# Substitutions in an antibody Fv against a Tox-PL-2 domain-containing protein

## The starting design

The starting design was an antibody Fv modelled against a Tox-PL-2 domain-containing protein from Cyanophyceae. All structures and binding effects described here were inferred by computation, and none was observed in an experiment. Residues are numbered sequentially along each chain.

Target sequence: MKYLTLKQKQYLAEIANSYANLQCVQCAVAIKNYLQLVGIQGKLITINTQADLDYRNCFLYDDSIGGDAISETGYHEGVMVIIDGIEIVFDNHHPQGVAKVEWLANFQFFGKIHLGQELIVIEENF

Starting design: VH: QVQLQESGPGLVKPSQTLSLTCSFSGFSLSTSGIGVGWIRQPSGKGLEWLAHIFSSDNKNYNPSLKSRLTISKDTSKNQVSLKITSVTAADTAVYFCARIRSPYRNFDSWGQGTLVTVSS VL: DIQMTQSTSSLSASVGDRVTITCRASQSIFFGLNWYQQKPGKAVKLLIYWYDILQSGVPSRFSGSGSGTDYTLTISSLQQEDFATYFCQQHYRGRLTFGQGTKLEIK

Backbone model:
């Protein structure tokens, strides 16, 4: 199994930094394509707040950012890679990566805060 | 008990840099989803958001003032600082610091405010 | 920018009255609105966040409502301590913006 070099991590950060808020899908695709090019395996992680059940769930926030909603559809994506035995996620808001556990814990939406709902998390190997 | 207190120079001459410090207790900027922001109120006018910084070091600035604003934090000292360069009489106001919370960016605890007057 | 307008700058009412303060956004803000109370000599106080959620420790006579561009703060039975200036603040998108305030004066 191949691991990310320091230069490759720096390049991932440059990729992620080139994508604005609300461009999570484009960011995830670009990161995945780069990792596949350099032969590094990972997972595409999809987040869903079930906004179809409650429109108030459309606005997804990241507590680590504290800014505008990072999704207005309740849908978000990131790319997970193992670095030094730790599951690290990259998305358009975390160009240096973040531990998967923290990434998931930082998501906030109406249903989670007020109704006890949980995120739907789907992972796809690549 | 959450408390915030502003300190500033009181009087600043035009073209100088205004430096403000927010000292707080009862919470830490090491906690996710917690931040400190600055809001000002010119005499007889409404509230104007200036900037805020979160525990993650994520910074947000009022875009009409962004070129003049710098916000920073010192987590170990429980302090947040704001600098405003090239001040004019339009910068005369009461300056508040307040704790801001994610996700709703509500300011849930405020300092008493400090008056800053820009005068020649 | 999303501009917040409180069309009434000053309002007079008596203790016991039901009082409504309105706030209009220049575009839809999808419930992204907070309400604050400011009294002379005291720290500004958060009353309501996310349009209708009451902050802990705030009396139940305060409530929020609205949708789209139009939001209201209601005081169901005005008390002596409620004379103050009230501000709305949007947090839906971009720069955080406040309404210019409504001063509530008790007769």
């Amino acid at each position: 199994m191949k691991y990310l070099t320091l230069k490759q991590k720096q390049y991932l950060a440059e990729i992620a930094n080139s994508y604005a808020n609300l461009q999570c899908v484009q960011c995830a695709v670009a990161i995945k394509n780069y990792l596949q090019l350099v032969g590094i395996q990972g997972k595409l992680i999809t987040i869903n707040t079930q906004a179809d059940l409650d429109y108030r769930n459309c606005f997804l926030y990241d507590d680590s950012i504290g800014g505008d909603a990072i999704s207005e559809t309740g849908y978000h994506e990131g790319v997970m890679v193992i670095i030094d035995g730790i599951e690290i996620v990259f998305d358009n808001h975390h160009p240096q990566g973040v531990a998967k556990v923290e990434w998931l814990a930082n998501f906030q939406f109406f249903g989670k805060i007020h109704l006890g709902q949980e995120l739907i998390v789907i992972e796809e190997n690549f | 008990q959450v408390q915030l207190q502003e300190s500033g120079p009181g009087l600043v001459k035009p073209s100088q840099t205004l430096s403000l410090t927010c000292s707080f207790s009862g919470f830490s900027l090491s906690t996710s989803g917690i931040g400190v922001g600055w809001i000002r109120q010119p005499s007889g006018k409404g509230l104007e958001w200036l900037a805020h910084i979160f525990s993650s070091d994520n910074k947000n600035y009022n875009p009409s003032l962004k070129s003049r604003l710098t916000i920073s934090k010192d987590t170990s000292k429980n302090q947040v600082s704001l600098k405003i360069t090239s001040v004019t009489a339009a910068d005369t106001a009461v300056y508040f610091c307040a704790r801001i919370r994610s996700p709703y960016r509500n300011f849930d605890s405020w300092g008493q405010g400090t008056l800053v007057t820009v005068s020649s | 920018d999303i501009q917040m307008t409180q069309s009434t700058s000053s309002l007079s009412a008596s203790v016991g009255d039901r009082v409504t303060i309105t706030c209009r956004a220049s575009q839809s803000i999808f419930f992204g609105l907070n309400w604050y109370q400011q009294k002379p000599g005291k720290a500004v106080k958060l009353l309501i966040y996310w349009y209708d959620i009451l902050q802990s420790g705030v009396p139940s006579r305060f409530s929020g409502s609205g949708s789209g561009t139009d939001y209201t703060l209601t005081i169901s039975s005005l008390q002596q301590e409620d004379f103050a200036t009230y501000f709305c603040q949007q947090h839906y998108r971009g720069r955080l913006t406040f309404g210019q305030g409504t001063k509530l004066e008790i007769k």

The Fv sat across a target loop and its neighbouring helices. In CDR-H2, heavy-chain F54, S56 and N58 lay along target S64 to G66. In CDR-H3, heavy-chain S102 hydrogen-bonded to target D63, heavy-chain P103 nestled against target Y61, Q108 and I113, heavy-chain Y104 reached target I113 and H114, and heavy-chain R105 paired with target D68.

Light-chain F30 and Y92 both rested on target F59. Light-chain F31, W50 and I53 met the helices, while light-chain R93 formed a salt bridge with target E72.

Each step was built on and compared with the reference, meaning the best design so far, initially this one.

## Step 1: heavy-chain F54W

With heavy-chain F54W, predicted affinity rose, and the variant became the reference. Both rings packed against target G66, and heavy-chain N58 gained a hydrogen bond to the backbone of target I65. Glycine leaves the main chain exposed, so the broader indole may have covered this flat patch better.

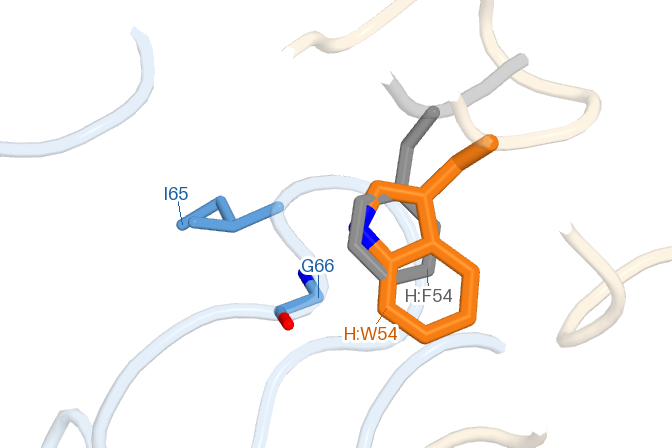
Heavy-chain F54W beside target I65 and G66, with the old side chain in gray, the new one in orange and target residues in blue. Throughout, dashed lines are the polar contacts of just the one model drawn; only those that persist from model to model count as bonds in the text.

## Step 2: light-chain F31P

Light-chain F31P was predicted to bind far worse. The phenylalanine had leaned on target Y55, whereas the variant could not be placed reliably on the target. Proline removes the aromatic ring and restricts the backbone, and either change could have disturbed CDR-L1.

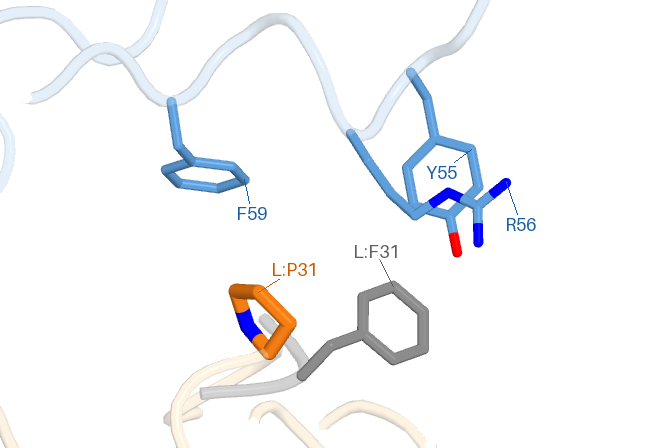
Light-chain F31P near target Y55, R56 and F59.

## Step 3: heavy-chain R105E + light-chain R93Y

After heavy-chain R105E + light-chain R93Y, predicted affinity fell steeply. The arginines had formed salt bridges with target D68 and E72, respectively, and no dependable pose emerged without them. Removing positive charges while adding a negative one probably suited this acidic patch poorly, although the substitutions' separate effects were unresolved.

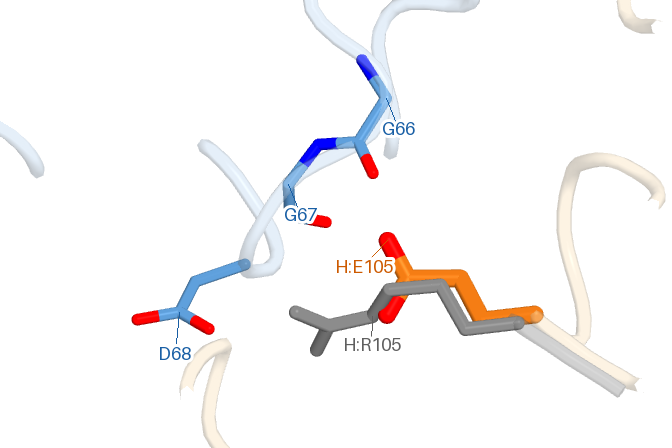
Heavy-chain R105E, with the variant superimposed on the earlier pose, beside target G66, G67 and D68.

## Step 4: light-chain Y92E

Light-chain Y92E greatly reduced predicted binding. In the reference, the tyrosine lay against target F59 and E72 and hydrogen-bonded to the latter. The variant's placement was uncertain, but glutamate would have both removed a packing surface and brought a negative charge near target E72.

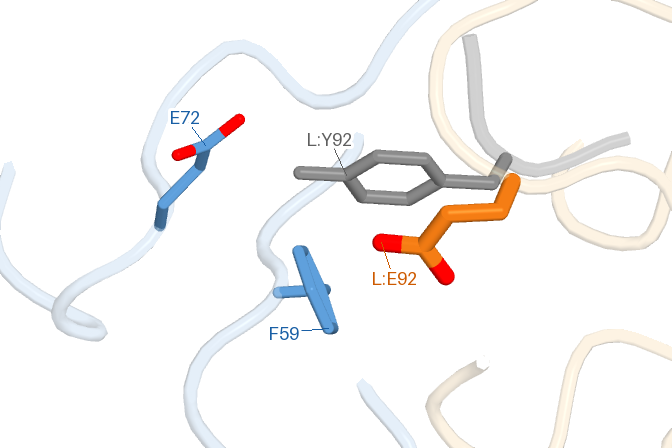
Light-chain Y92E with target F59 and E72.

## Step 5: heavy-chain Y104H

The heavy-chain Y104H variant was predicted to bind much worse. Tyrosine had covered target I113 and H114 and hydrogen-bonded to that histidine, while the variant yielded no convincing complex. Imidazole is aromatic but shorter and more polar, so it may have lacked the reach and hydrophobic surface needed here.

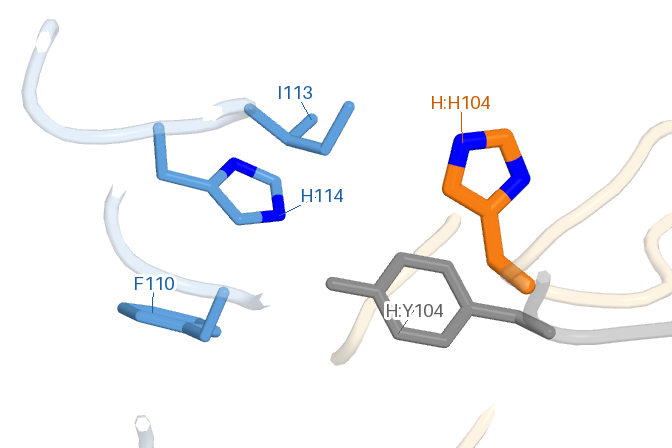
Heavy-chain Y104H among target F110, I113 and H114.

## Step 6: light-chain I53V + Y92Q

Combining light-chain I53V + Y92Q caused a large fall in predicted affinity. The isoleucine had touched target H114, and the tyrosine target F59 and E72. The variant had no trustworthy pose. Losing the ring was a plausible cause, given step 4, but the shorter valine could also have contributed.

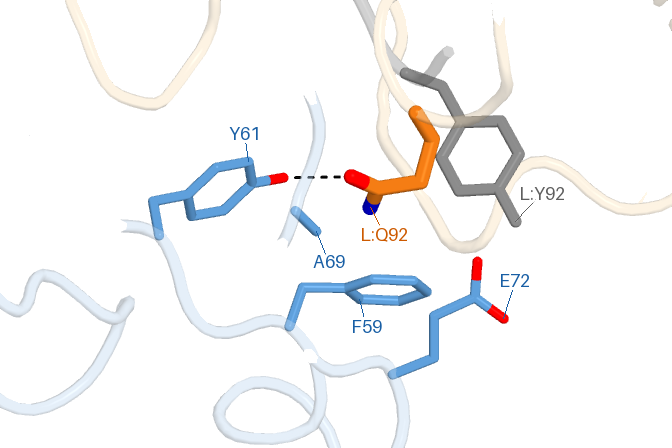
Light-chain Y92Q near target F59, Y61, A69 and E72.

## Step 7: light-chain Y92R

For light-chain Y92R, predicted binding was reduced. Arginine still packed against target F59, and it replaced the hydrogen bond to target E72 with a salt bridge. Complementary charge apparently did not make up for the ring, perhaps because arginine is flexible and costly to strip of water.

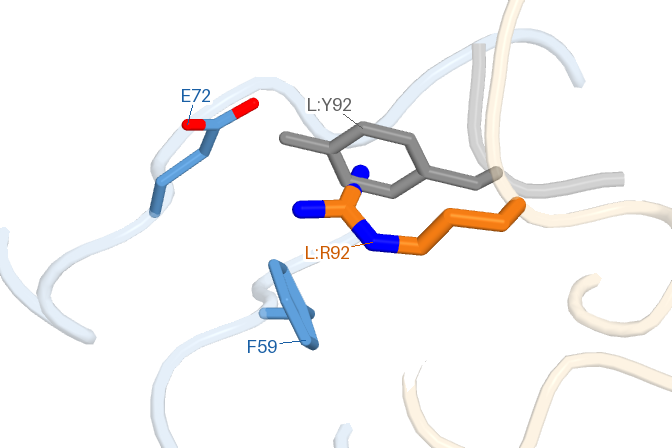
Light-chain Y92R beside target F59 and E72.

## Step 8: heavy-chain R105S + light-chain F31I

Heavy-chain R105S + light-chain F31I gave a design predicted to bind far worse. Serine lost the salt bridge to target D68 and only grazed target G67. Isoleucine met target R56 and F110, where phenylalanine had met target Y55.

Contacts shifted elsewhere too. Heavy-chain S56 moved its hydrogen bond from the backbone of target S64 to that of I65, heavy-chain N58 lost its packing, and heavy-chain G33 and W54 gained contacts with target D63 and G67, respectively. Neither substitution could be blamed alone for this rearrangement.

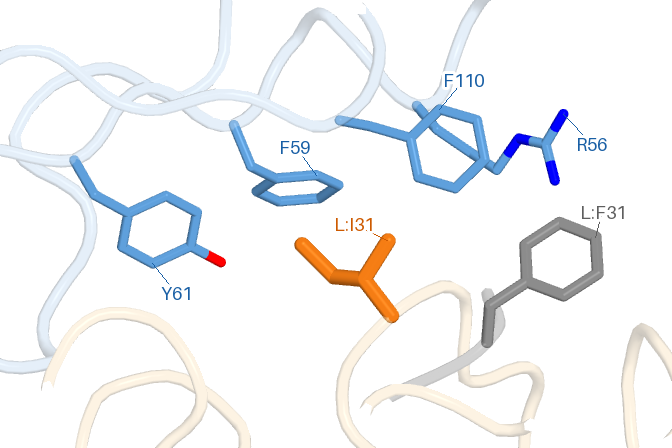
Light-chain F31I, with the old binder superimposed on the new pose, near target R56, F59, Y61 and F110.

## Step 9: light-chain F30G

With light-chain F30G, predicted affinity fell. Packing against target F59 dwindled to a faint touch, and heavy-chain S56 and N58 stopped packing against target S64 and I65. Glycine offered no side chain to cover the target ring and may also have loosened CDR-L1.

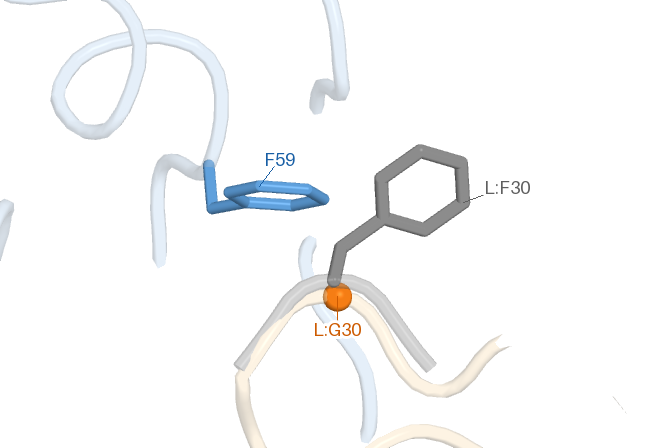
Light-chain F30G next to target F59.

## Step 10: light-chain W50E

Light-chain W50E improved predicted binding and joined heavy-chain F54W in the reference. Tryptophan had rested on target F110, whereas glutamate made no persistent target contact, so the contacts did not explain the gain. Relief of crowding or a longer-range attraction to target R56 was possible, but neither was established.

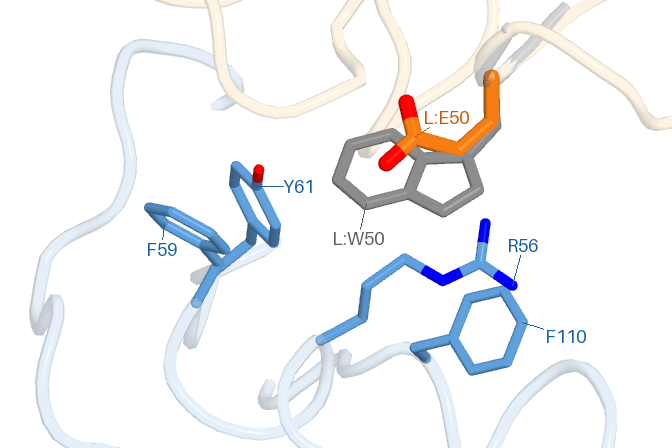
Light-chain W50E with target R56, F59, Y61 and F110.

## Step 11: light-chain F30Y + G32H

On adding light-chain F30Y + G32H, predicted affinity rose, and both substitutions were carried forward. Tyrosine preserved the packing against target F59. Where glycine had made no lasting contact, histidine packed against the same target ring and hydrogen-bonded to target Y61. Light-chain Y92 also picked up packing against target E72, a contact that varied between models. The histidine's contacts offered a plausible explanation, but neither substitution was tested alone.

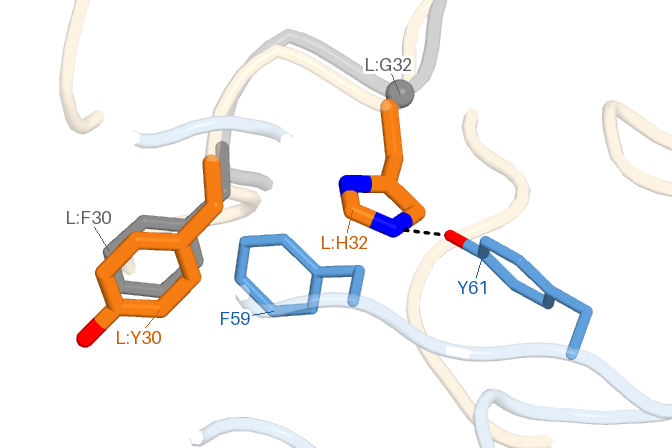
Light-chain F30Y + G32H beside target F59 and Y61.

## Step 12: light-chain F31L

Light-chain F31L sharply reduced predicted binding. The phenylalanine had lain against target Y55 and R56, and with leucine no reliable binding mode was found. Leucine is hydrophobic and lacks proline's backbone restriction, so this result, alongside steps 2 and 8, suggested that the flat aromatic ring itself mattered.

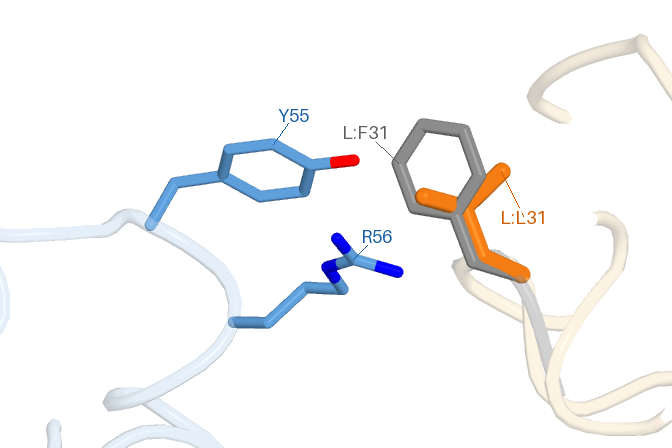
Light-chain F31L, with the variant superimposed on the earlier pose, near target Y55 and R56.

## Step 13: heavy-chain N58K + N60Y

The heavy-chain N58K + N60Y variant was predicted to bind better and became the reference. At heavy-chain position 58, lysine gave up the packing and backbone hydrogen bond with target I65 and merely brushed target S64 and I65. At heavy-chain position 60, previously without stable contact, tyrosine hydrogen-bonded to that backbone and stretched along target I65, G66 and G67. The pair seemed to trade a small contact for broader coverage of the loop.

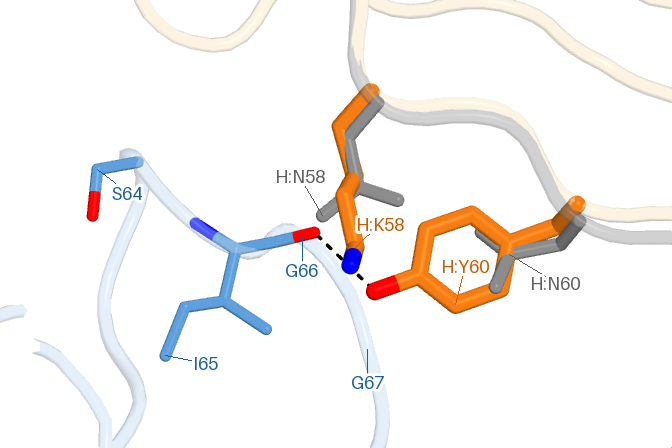
Heavy-chain N58K + N60Y alongside target S64, I65, G66 and G67.

## Step 14: heavy-chain Y60I

After heavy-chain Y60I, predicted affinity fell. Isoleucine kept neither the hydrogen bond nor the packing along target I65 to G67. Because heavy-chain K58 remained, this step isolated the tyrosine and supported the inference that its long ring and hydroxyl were useful here.

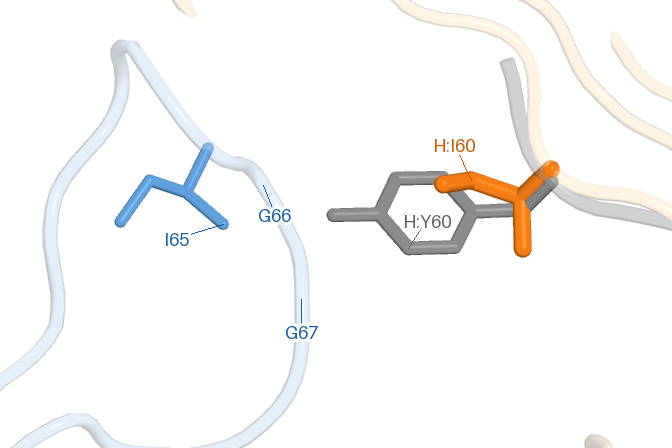
Heavy-chain Y60I near target I65, G66 and G67.

## Step 15: light-chain R93K

Light-chain R93K left predicted binding essentially unchanged, and the reference kept arginine. Lysine reproduced both the packing against target D68 and the salt bridge with target E72. A long, positively charged side chain therefore appeared sufficient.

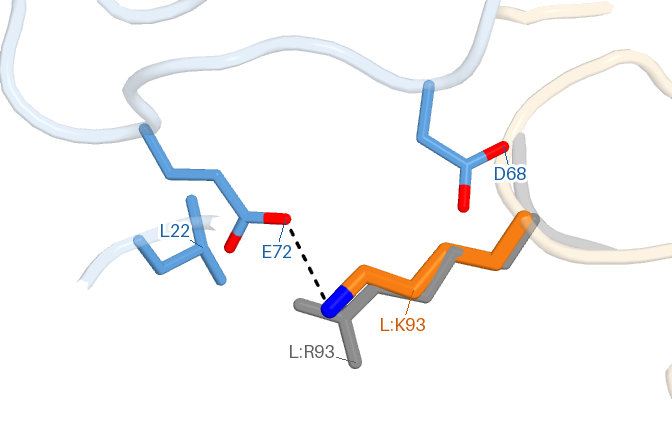
Light-chain R93K with target L22, D68 and E72.

## Step 16: light-chain Y92F

With light-chain Y92F, predicted affinity stayed about level, and tyrosine was retained. Phenylalanine still covered target F59 but lost the packing and hydrogen bond with target E72, while light-chain R93 stopped packing against target D68. Read with the glutamate, glutamine and arginine variants, this suggested that the ring was important and the hydroxyl dispensable.

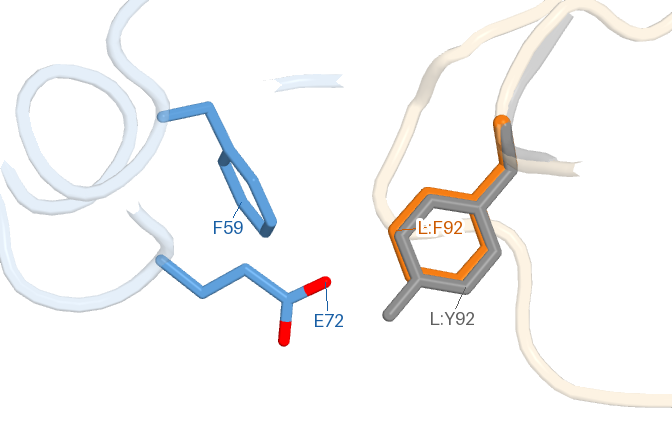
Light-chain Y92F beside target F59 and E72.

## Step 17: light-chain G94T

Light-chain G94T was predicted to bind about as well as the reference and was not adopted. Glycine had only skimmed target D68 in the reference, whereas threonine hydrogen-bonded to it through both backbone and side chain. Light-chain R93 lost its packing against that aspartate. This loss, or the cost of displacing water, may have offset the new bonds.

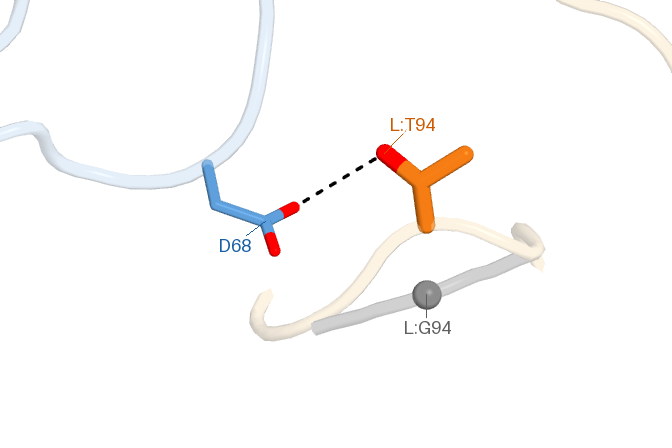
Light-chain G94T next to target D68.

## The final design

The best design was the reference established in step 13, carrying heavy-chain F54W + N58K + N60Y and light-chain F30Y + G32H + W50E. It was predicted to bind far better than the start, and its interface was modelled with confidence.

Final design: VH: QVQLQESGPGLVKPSQTLSLTCSFSGFSLSTSGIGVGWIRQPSGKGLEWLAHIWSSDKKYYNPSLKSRLTISKDTSKNQVSLKITSVTAADTAVYFCARIRSPYRNFDSWGQGTLVTVSS VL: DIQMTQSTSSLSASVGDRVTITCRASQSIYFHLNWYQQKPGKAVKLLIYEYDILQSGVPSRFSGSGSGTDYTLTISSLQQEDFATYFCQQHYRGRLTFGQGTKLEIK

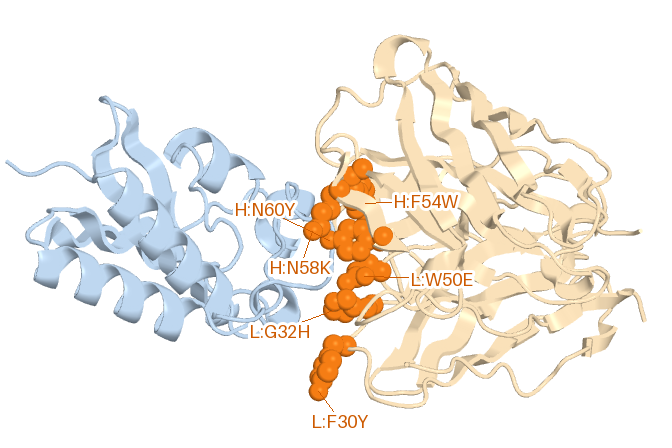
The whole final complex, with the target in pale blue, the binder in pale orange and side chains that differ from the start as orange spheres.

## What this target wants from a binder

The predictions favored aromatic side chains across much of the site. Heavy-chain W54 and Y60 covered the exposed backbone of target I65 to G67 and hydrogen-bonded to it. Light-chain Y30, H32 and Y92 gathered around target F59, with phenylalanine serving about equally at light-chain position 92. On the helices, the preference was for light-chain F31 against target Y55 and heavy-chain Y104 against target I113 and H114.

Opposite target D68 and E72, the predictions favored positive charge: arginine at heavy-chain position 105, although it was only changed in combination, and arginine or lysine at light-chain position 93. Heavy-chain S102 and P103 and light-chain I53 also remained in the interface, but their individual preferences were untested. At light-chain position 50, glutamate was preferred to tryptophan despite making no lasting contact.

The predictions argued against non-aromatic residues at light-chain positions 30, 31 and 92, isoleucine at heavy-chain position 60, histidine at heavy-chain position 104, and acidic side chains facing target D68 or E72. They favored preserving ring packing first, since an added salt bridge or hydrogen bond did not necessarily raise predicted affinity.